Engineer: The target is a Bacilli hydrolase of the haloacid dehalogenase-like family, and the binder is a nanobody, numbered sequentially along its chain.

Target: MTYKNIVFELDGTLYDHQLPFKRSVEKCFPTLDIQQIDNIYKRFRYWSDVAFPKYTKKFISIEQLRIFRCQKTIEEFGIDSISRTEALDFQADYE

Starting nanobody: QVQLVESGGGSVQAGGSLRLSCAASGTIFNINALGWFRQAPGKEREGVAALKVIEADTYYADSVKGRFTVSLDNAKNTVYLQMNSLKPEDTALYYCAADVRYSRRPLLRESYDYWGQGTQVTVSA

Here is the predicted structure of the unmutated complex.
Amino acid sequence: MTYKNIVFELDGTLYDHQLPFKRSVEKCFPTLDIQQIDNIYKRFRYWSDVAFPKYTKKFISIEQLRIFRCQKTIEEFGIDSISRTEALDFQADYE
Amino acid sequence: QVQLVESGGGSVQAGGSLRLSCAASGTIFNINALGWFRQAPGKEREGVAALKVIEADTYYADSVKGRFTVSLDNAKNTVYLQMNSLKPEDTALYYCAADVRYSRRPLLRESYDYWGQGTQVTVSA
Repeated sequence: MTYKNIVFELDGTLYDHQLPFKRSVEKCFPTLDIQQIDNIYKRFRYWSDVAFPKYTKKFISIEQLRIFRCQKTIEEFGIDSISRTEALDFQADYE
Repeated sequence: QVQLVESGGGSVQAGGSLRLSCAASGTIFNINALGWFRQAPGKEREGVAALKVIEADTYYADSVKGRFTVSLDNAKNTVYLQMNSLKPEDTALYYCAADVRYSRRPLLRESYDYWGQGTQVTVSA
């Protein structure tokens, strides 16, 4: 990935990704308040950033990062718990 | 496929300290939480302390808050339980456990998939 492509993806994270992210949240977690989608996405990115250094240092897998960020985010917005399978299904739908 | 080996148990007088270690091996990249449990004779196994691996949040049973500290050395894949101000009622077989299902409640034994064989802690008056 070139520097230009990396910067372009970061610039688009909130706006360019919001429609696919929103659709996946609506599909996978229909009880969440979708009016909060901007906040939900912001927390999803935050938890990704919390886990990322441990992933790059090889203390966790990419799968563990993906499960973690999904679970932490969804818990903040009113779902008590989601399973490992539910988090991975979200990740697969979102991608 | 996670193996857990506890060590560091022993006998100590009340007021003393011990540090337990639990070395994790195998498919350790899937571990969400590492917990310490204990079982005294005639009692059920109860959660003592736990640590979420990624965010490093810690959880303690009320009976040990302020006296016990759980910590993780990521480089050694080893979780520790520092036990200070030990009391006779802390006497128990102490178990290390690993959660790979990403369970919500880290002090519940039902949240854990893999268990060590235990290490004995005996606190005399």

How does it sit?

Analyst: Every structure and binding effect discussed here is a prediction, not a measurement. The nanobody covers a largely helical patch. In CDR1, Phe29 rests on target Phe59 and Ile60, and the Ile31 backbone hydrogen-bonds to target Gln64. In CDR2, Ile54 nestles against target Ala51, Ile60 and Phe68, while Glu55 pairs with target Lys72. In CDR3, Tyr102 lies along target Ile67 and Gln71, and Arg104 reaches target Asp80 and Ser81.

Engineer: What happens with tryptophan in place of Val53 and aspartate in place of Ala56, both in CDR2?

Analyst: This mutant ranks far better and becomes the parent sequence. Val53 only grazed target Lys54, and Ala56 had no stable partner. Now the Trp53 backbone hydrogen-bonds to that lysine and Asp56 forms a salt bridge with it. Complementing its positive charge plausibly helps, though the replacements arrive together.

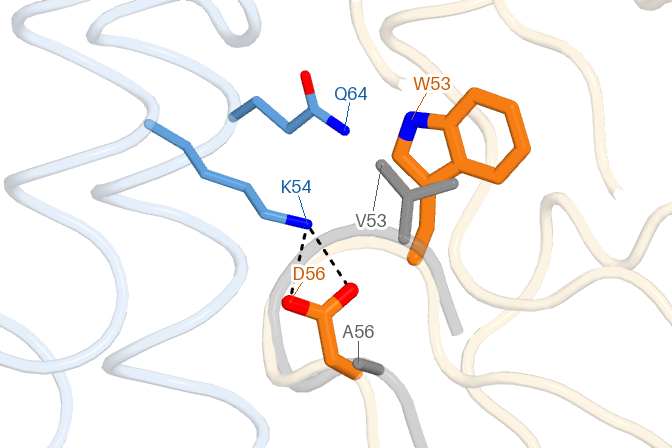
Trp53 and Asp56 near target Lys54 and Gln64, with old side chains gray, new ones orange and target residues blue. The close-ups each come from a single predicted structure, whose polar contacts are dashed; some don't hold up in repeat predictions, and the text doesn't count them.

Engineer: And phenylalanine in place of Ile54, with glycine in place of Tyr102?

Analyst: The predicted effect is strongly negative, with no reliable binding pose. Ile54 fitted among target Ala51, Ile60, Gln64 and Phe68, where a ring may be too bulky. Glycine also removes the tyrosine's packing and its hydrogen bond to target Glu75.

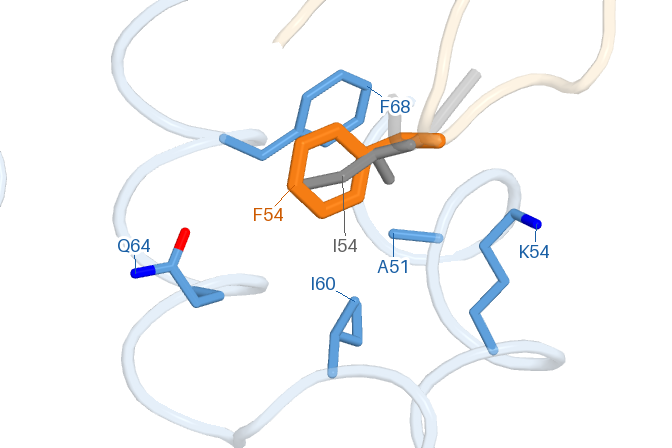
Phenylalanine in place of Ile54, with target Ala51, Ile60, Gln64 and Phe68.

Engineer: What about serine in place of Asn30 in CDR1, and tyrosine in place of Asp56?

Analyst: It is far inferior by the score and cannot be placed with confidence. Asn30 hydrogen-bonded to target Arg84, which serine may not reach, and neutral tyrosine cannot reproduce the salt bridge to target Lys54.

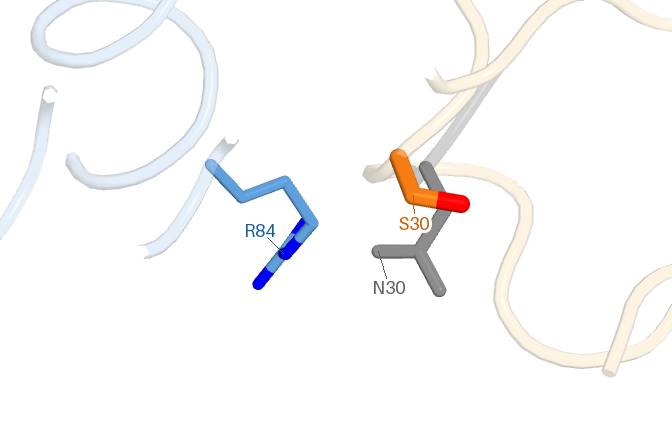
Serine in place of Asn30, with target Arg84.

Engineer: Isoleucine in place of Phe29, and glutamate in place of Tyr102?

Analyst: That ranks worse. Ile29 keeps a backbone hydrogen bond to target Gln64 and leans on that residue instead of Ser61. Glu102 touches target Gln71 and Arg84 but gives up the tyrosine's contacts with Lys72, Glu75 and Ser81. A charged chain may substitute poorly for a broad ring.

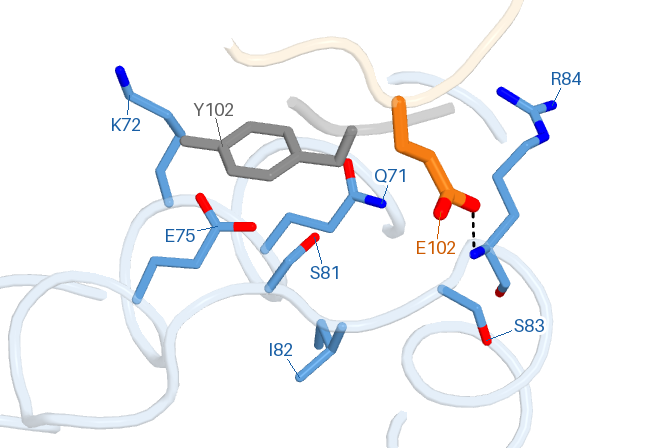
Glutamate in place of Tyr102, with target Gln71, Lys72, Glu75 and Arg84.

Engineer: Suppose phenylalanine in place of Ile54 comes with serine in place of Tyr102.

Analyst: The mutant ranks far worse, and its docking is uncertain. Serine offers a hydroxyl but no ring to cover target Gln71 and Lys72. Crowding by Phe54 remains an equally possible cause.

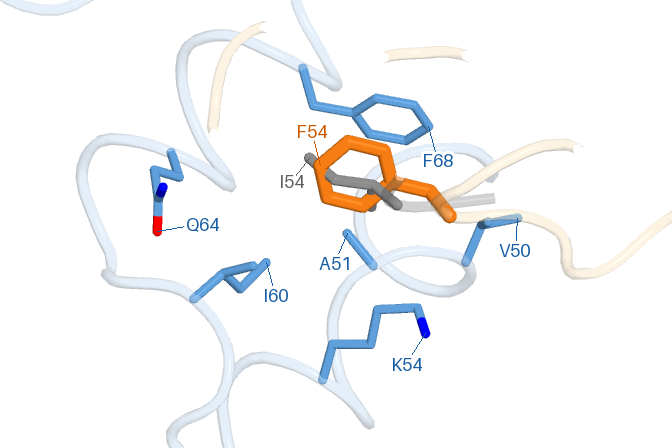
Phenylalanine in place of Ile54, with target Val50, Ala51, Ile60 and Phe68.

Engineer: How about histidine in place of Ile54, glutamate in place of Asp56 and glutamine in place of Arg104?

Analyst: The predicted effect is sharply negative, and no dependable pose emerges. Histidine brings polarity to a mostly hydrophobic spot, glutamate lengthens the partner of target Lys54, and glutamine cannot keep the arginine's salt bridges to target Glu75 and Asp80. Any could contribute.

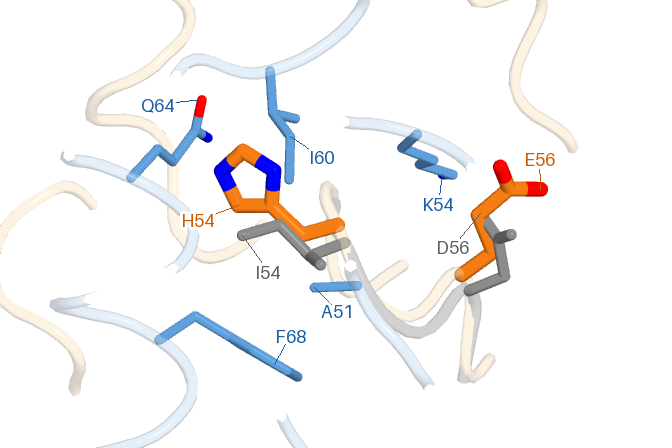
His54 and Glu56 laid onto the parent's pose, with target Ala51, Lys54, Ile60 and Phe68.

Engineer: Asparagine in place of Asp56, with serine in place of Val100 in CDR3?

Analyst: By the score, this one is inferior. The salt bridge to target Lys54 becomes a neutral hydrogen bond, while Ser100, like the valine, only brushes target Arg84. The lost charge seems the likelier cause, though Phe29 and Tyr102 also shed some packing.

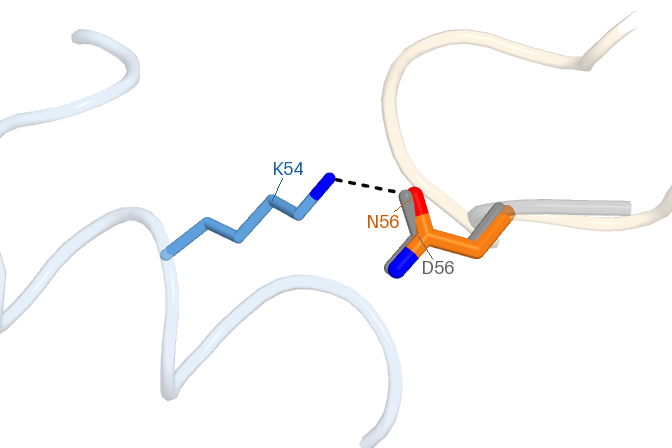
Asparagine in place of Asp56, with target Lys54.

Engineer: What of leucine in place of Glu55 and serine in place of Arg104?

Analyst: Together they rank far worse. Leu55 trades the salt bridge to target Lys72 for hydrophobic contact with Trp47 and Val50, still touching Phe68. Ser104 keeps a hydrogen bond to the target's Asp80 backbone but loses the salt bridges to Glu75 and Asp80, and Tyr102 shifts away from target Glu75. Losing so much polar pairing may be costly.

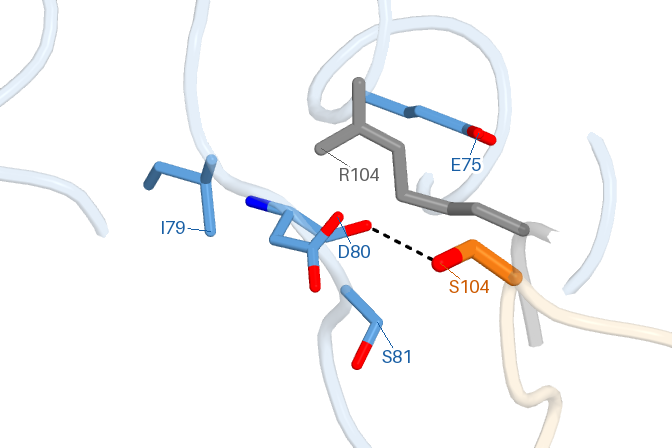
Serine in place of Arg104, with target Glu75, Asp80 and Ser81.

Engineer: And leucine in place of Glu55, glycine in place of Asp56, and asparagine in place of Asp113 in CDR3?

Analyst: The predicted effect is heavily negative, leaving no credible pose. Asp113 had no lasting target contact, so suspicion falls on CDR2, which loses the acids that paired with target Lys54 and Lys72.

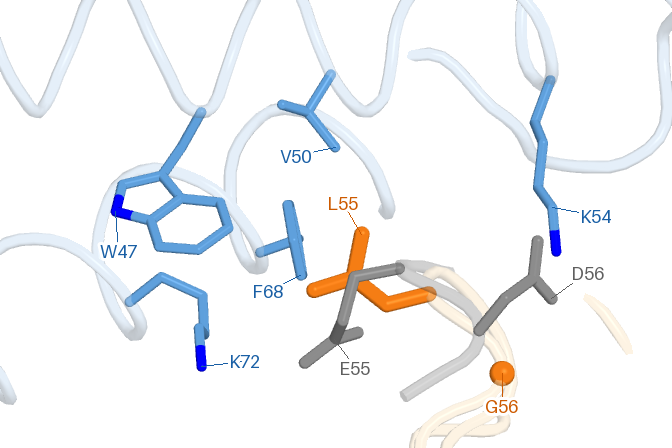
Leu55 and Gly56, with target Trp47, Val50, Lys54, Phe68 and Lys72.

Engineer: Consider threonine in place of Asn30, leucine in place of Glu55 and phenylalanine in place of Tyr102.

Analyst: Here the predicted effect is positive, and all three carry forward into the parent sequence. Thr30 drops the hydrogen bond to target Arg84 and just skims Gln64. Leu55 again meets target Trp47, Val50 and Phe68. Phe102, lacking the hydroxyl's link to target Glu75, settles against Gln64, Ile67, Gln71 and Arg84, its backbone hydrogen-bonding to Gln71. Better nonpolar packing may explain the gain, but no replacement is isolated.

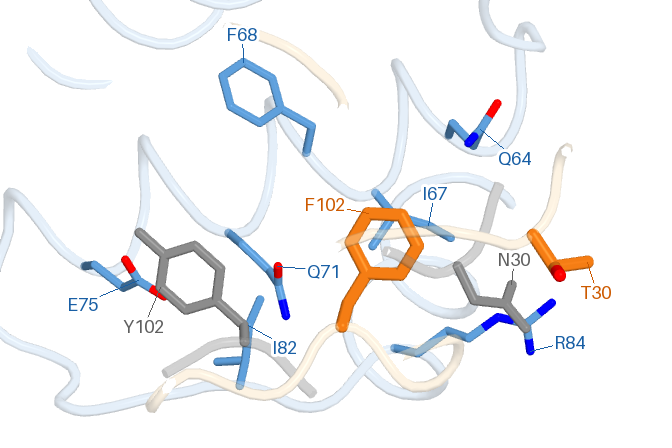
Phe102 and Thr30, with target Gln64, Ile67, Gln71 and Arg84.

Engineer: Leucine in place of Phe29, and threonine in place of Arg104?

Analyst: The ranking is essentially unchanged, so the parent sequence stays. Leu29 leaves target Phe59, keeps Ile60 and Ser61, and adds a backbone hydrogen bond to Ser61. Thr104 retains target Ser81 but loses Asp80. Both may be tolerated, or their effects may cancel.

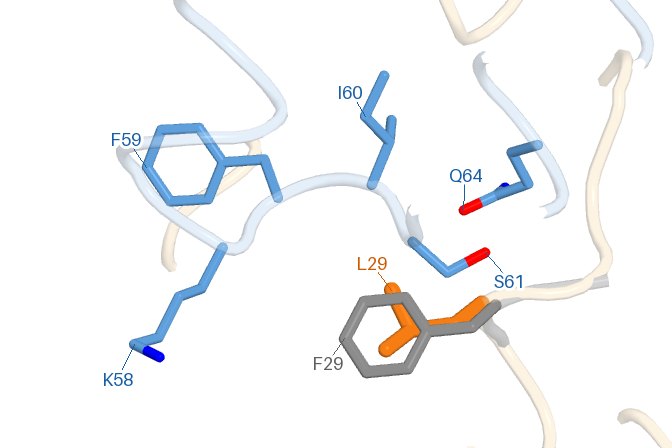
Leucine in place of Phe29, with target Phe59, Ile60 and Ser61.

Engineer: What about alanine in place of Phe29, with glycine in place of Asp56?

Analyst: That mutant is far inferior by the score, without a trustworthy pose. Alanine offers little to cover the target loop from Phe59 to Ser61, and glycine has no charge for target Lys54, so CDR1 and CDR2 may both lose their hold.

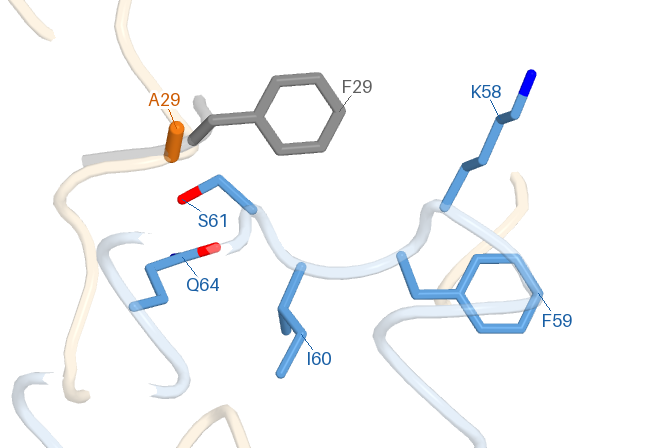
Alanine in place of Phe29, with target Phe59, Ile60 and Ser61.

Engineer: Now leucine in place of Phe29, with valine in place of Trp53?

Analyst: It ranks better and takes over as the parent sequence. Leu29 again leaves target Phe59, touching Ile60 and hydrogen-bonding through its backbone to Ser61. Val53 keeps the backbone bond to target Lys54, so that contact does not need tryptophan. The contacts do not settle which replacement helps.

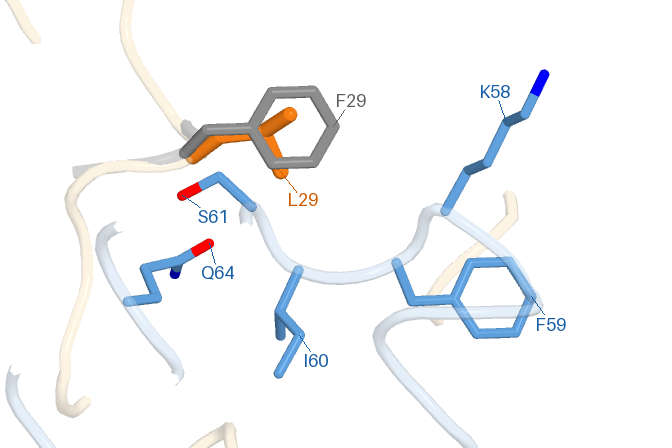
Leucine in place of Phe29, with target Phe59, Ile60, Ser61 and Gln64.

Engineer: Asparagine in place of Thr30, and serine in place of Arg104?

Analyst: The predicted effect is negative. Either side chain at binder position 30 only skirts target Gln64. Arg104, however, lay against target Glu75 and Ser81 and formed a salt bridge with Glu75, whereas serine scarcely reaches Ser81. That loss is the more apparent explanation.

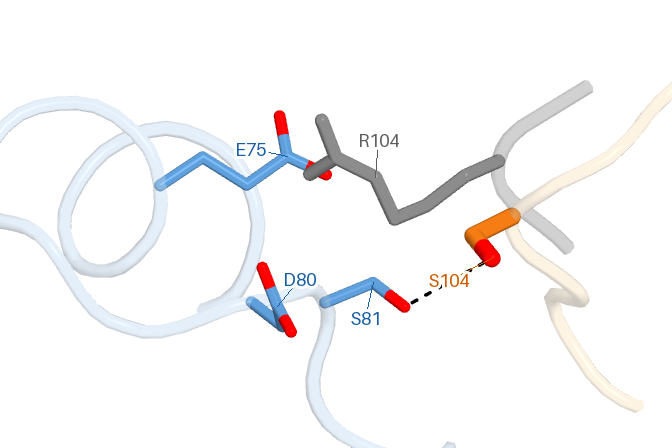
Serine in place of Arg104, with target Glu75, Asp80 and Ser81.

Engineer: How do glutamate in place of Asp56 and isoleucine in place of Phe102 fare?

Analyst: They rank far worse, although Glu56 preserves the salt bridge to target Lys54. Ile102 touches target Ile67, Gln71 and Arg84 but loses Gln64 and the backbone bond to Gln71, and Leu55 slips off target Val50. The branched side chain may fit poorly, or the longer acid may displace CDR2.

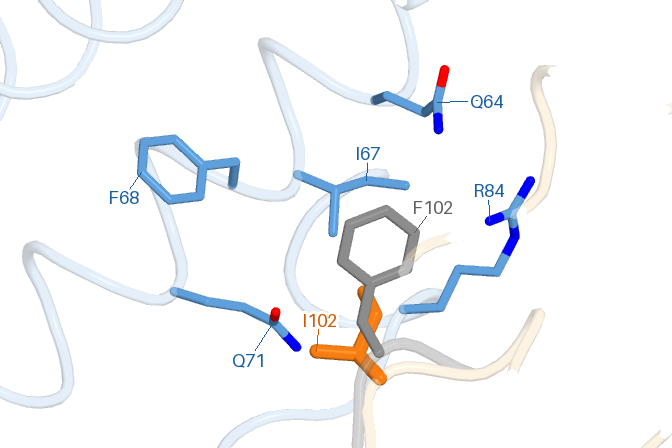
Isoleucine in place of Phe102, with target Gln64, Ile67, Gln71 and Arg84.

Engineer: And valine in place of Ile54, with serine in place of Leu55?

Analyst: The score is about level, and the parent sequence is kept. Val54 holds the same target neighbors as isoleucine, suggesting that a compact branched side chain suffices. Ser55 keeps target Phe68 but loses Val50, while binder Asp57 gains a salt bridge to target Lys72, perhaps compensating.

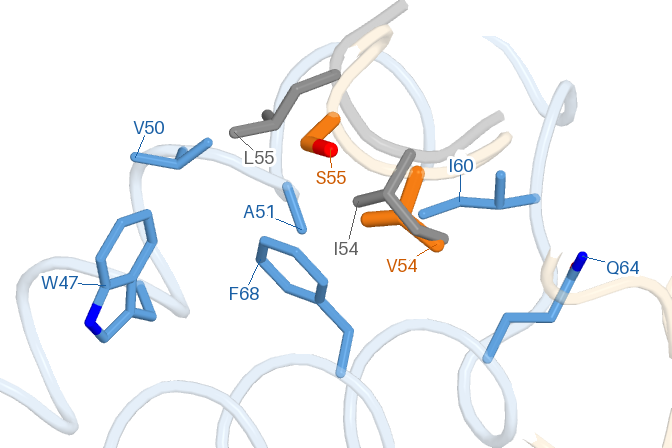
Val54 and Ser55, with target Val50, Ala51, Ile60 and Phe68.

Engineer: Glycine in place of Asp56, and tyrosine in place of Phe102?

Analyst: This is far inferior by the score, with no convincing pose. Tyrosine adds a hydroxyl to the ring beside target Ile67 and Gln71, but earlier parents accommodated it. The missing charge opposite target Lys54 is therefore the stronger suspect.

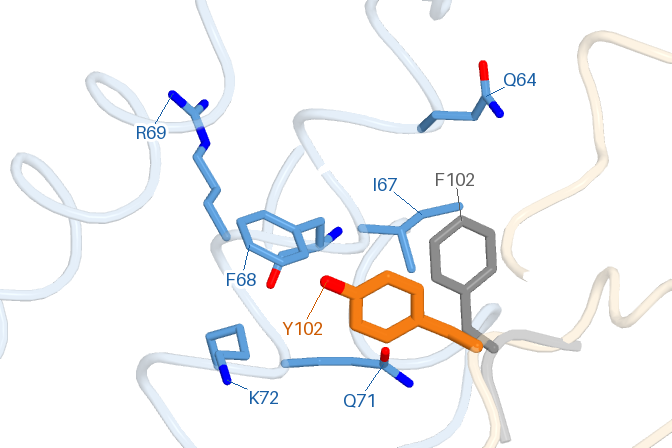
Tyrosine in place of Phe102, laid onto the parent's pose, with target Gln64, Ile67 and Gln71.

Engineer: What about histidine in place of Leu29 and valine in place of Phe102?

Analyst: The predicted effect is strongly negative, and the placement is unreliable. Histidine is more polar than the leucine that covered target Ile60, and valine is probably too short to span target Gln64, Ile67 and Gln71 as the ring did.

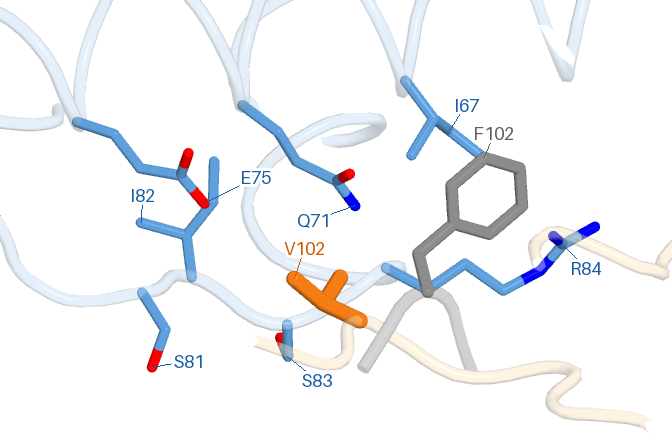
Valine in place of Phe102, with target Ile67, Gln71 and Arg84.

Engineer: Threonine in place of Ile31, and asparagine in place of Ile54?

Analyst: The mutant ranks far worse and finds no well-defined pose. Ile31 bonded to target Gln64 through its backbone, which threonine could in principle still do. A polar amide among target Ala51, Ile60 and Phe68 looks the likelier problem.

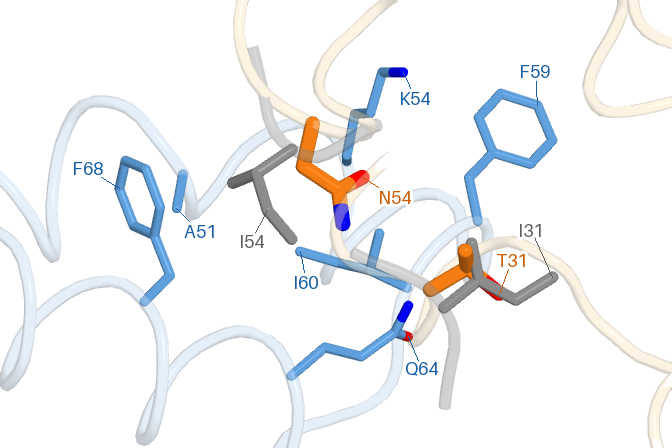
Asn54 and Thr31 laid onto the parent's pose, with target Ala51, Ile60, Gln64 and Phe68.

Engineer: Which design comes out best overall?

Analyst: The one carrying Leu29, Thr30, Leu55, Asp56 and Phe102, with Val53 restored. It ranks far better than the start, and its predicted interface is confident.

Final nanobody: QVQLVESGGGSVQAGGSLRLSCAASGTILTINALGWFRQAPGKEREGVAALKVILDDTYYADSVKGRFTVSLDNAKNTVYLQMNSLKPEDTALYYCAADVRFSRRPLLRESYDYWGQGTQVTVSA

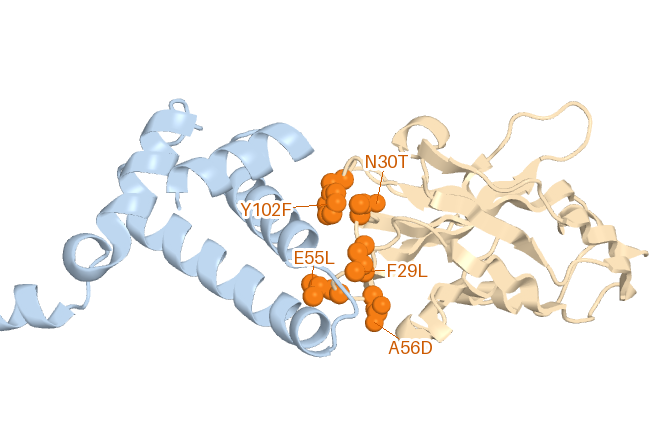
The final complex, with the target pale blue, the binder pale orange and side chains that differ from the start as orange spheres.

Engineer: So what does this target want from a binder?

Analyst: The predictions favor aspartate at binder position 56 to pair with target Lys54, isoleucine or valine at 54 against target Ala51, Ile60 and Phe68, and an aromatic ring at 102 along target Ile67 and Gln71. Leucine or phenylalanine at 29 covers target Ile60, and backbone hydrogen bonds from binder positions 31 and 53 hold target Gln64 and Lys54. Arginine at 104 suits the acidic region around target Glu75, though one threonine mutant holds level. Position 55 is more forgiving.

They disfavor replacing Asp56, putting rings or polar groups at 54, removing the ring at 102, and using serine at 104. Because replacements always come in groups, these preferences are inferred from recurring patterns.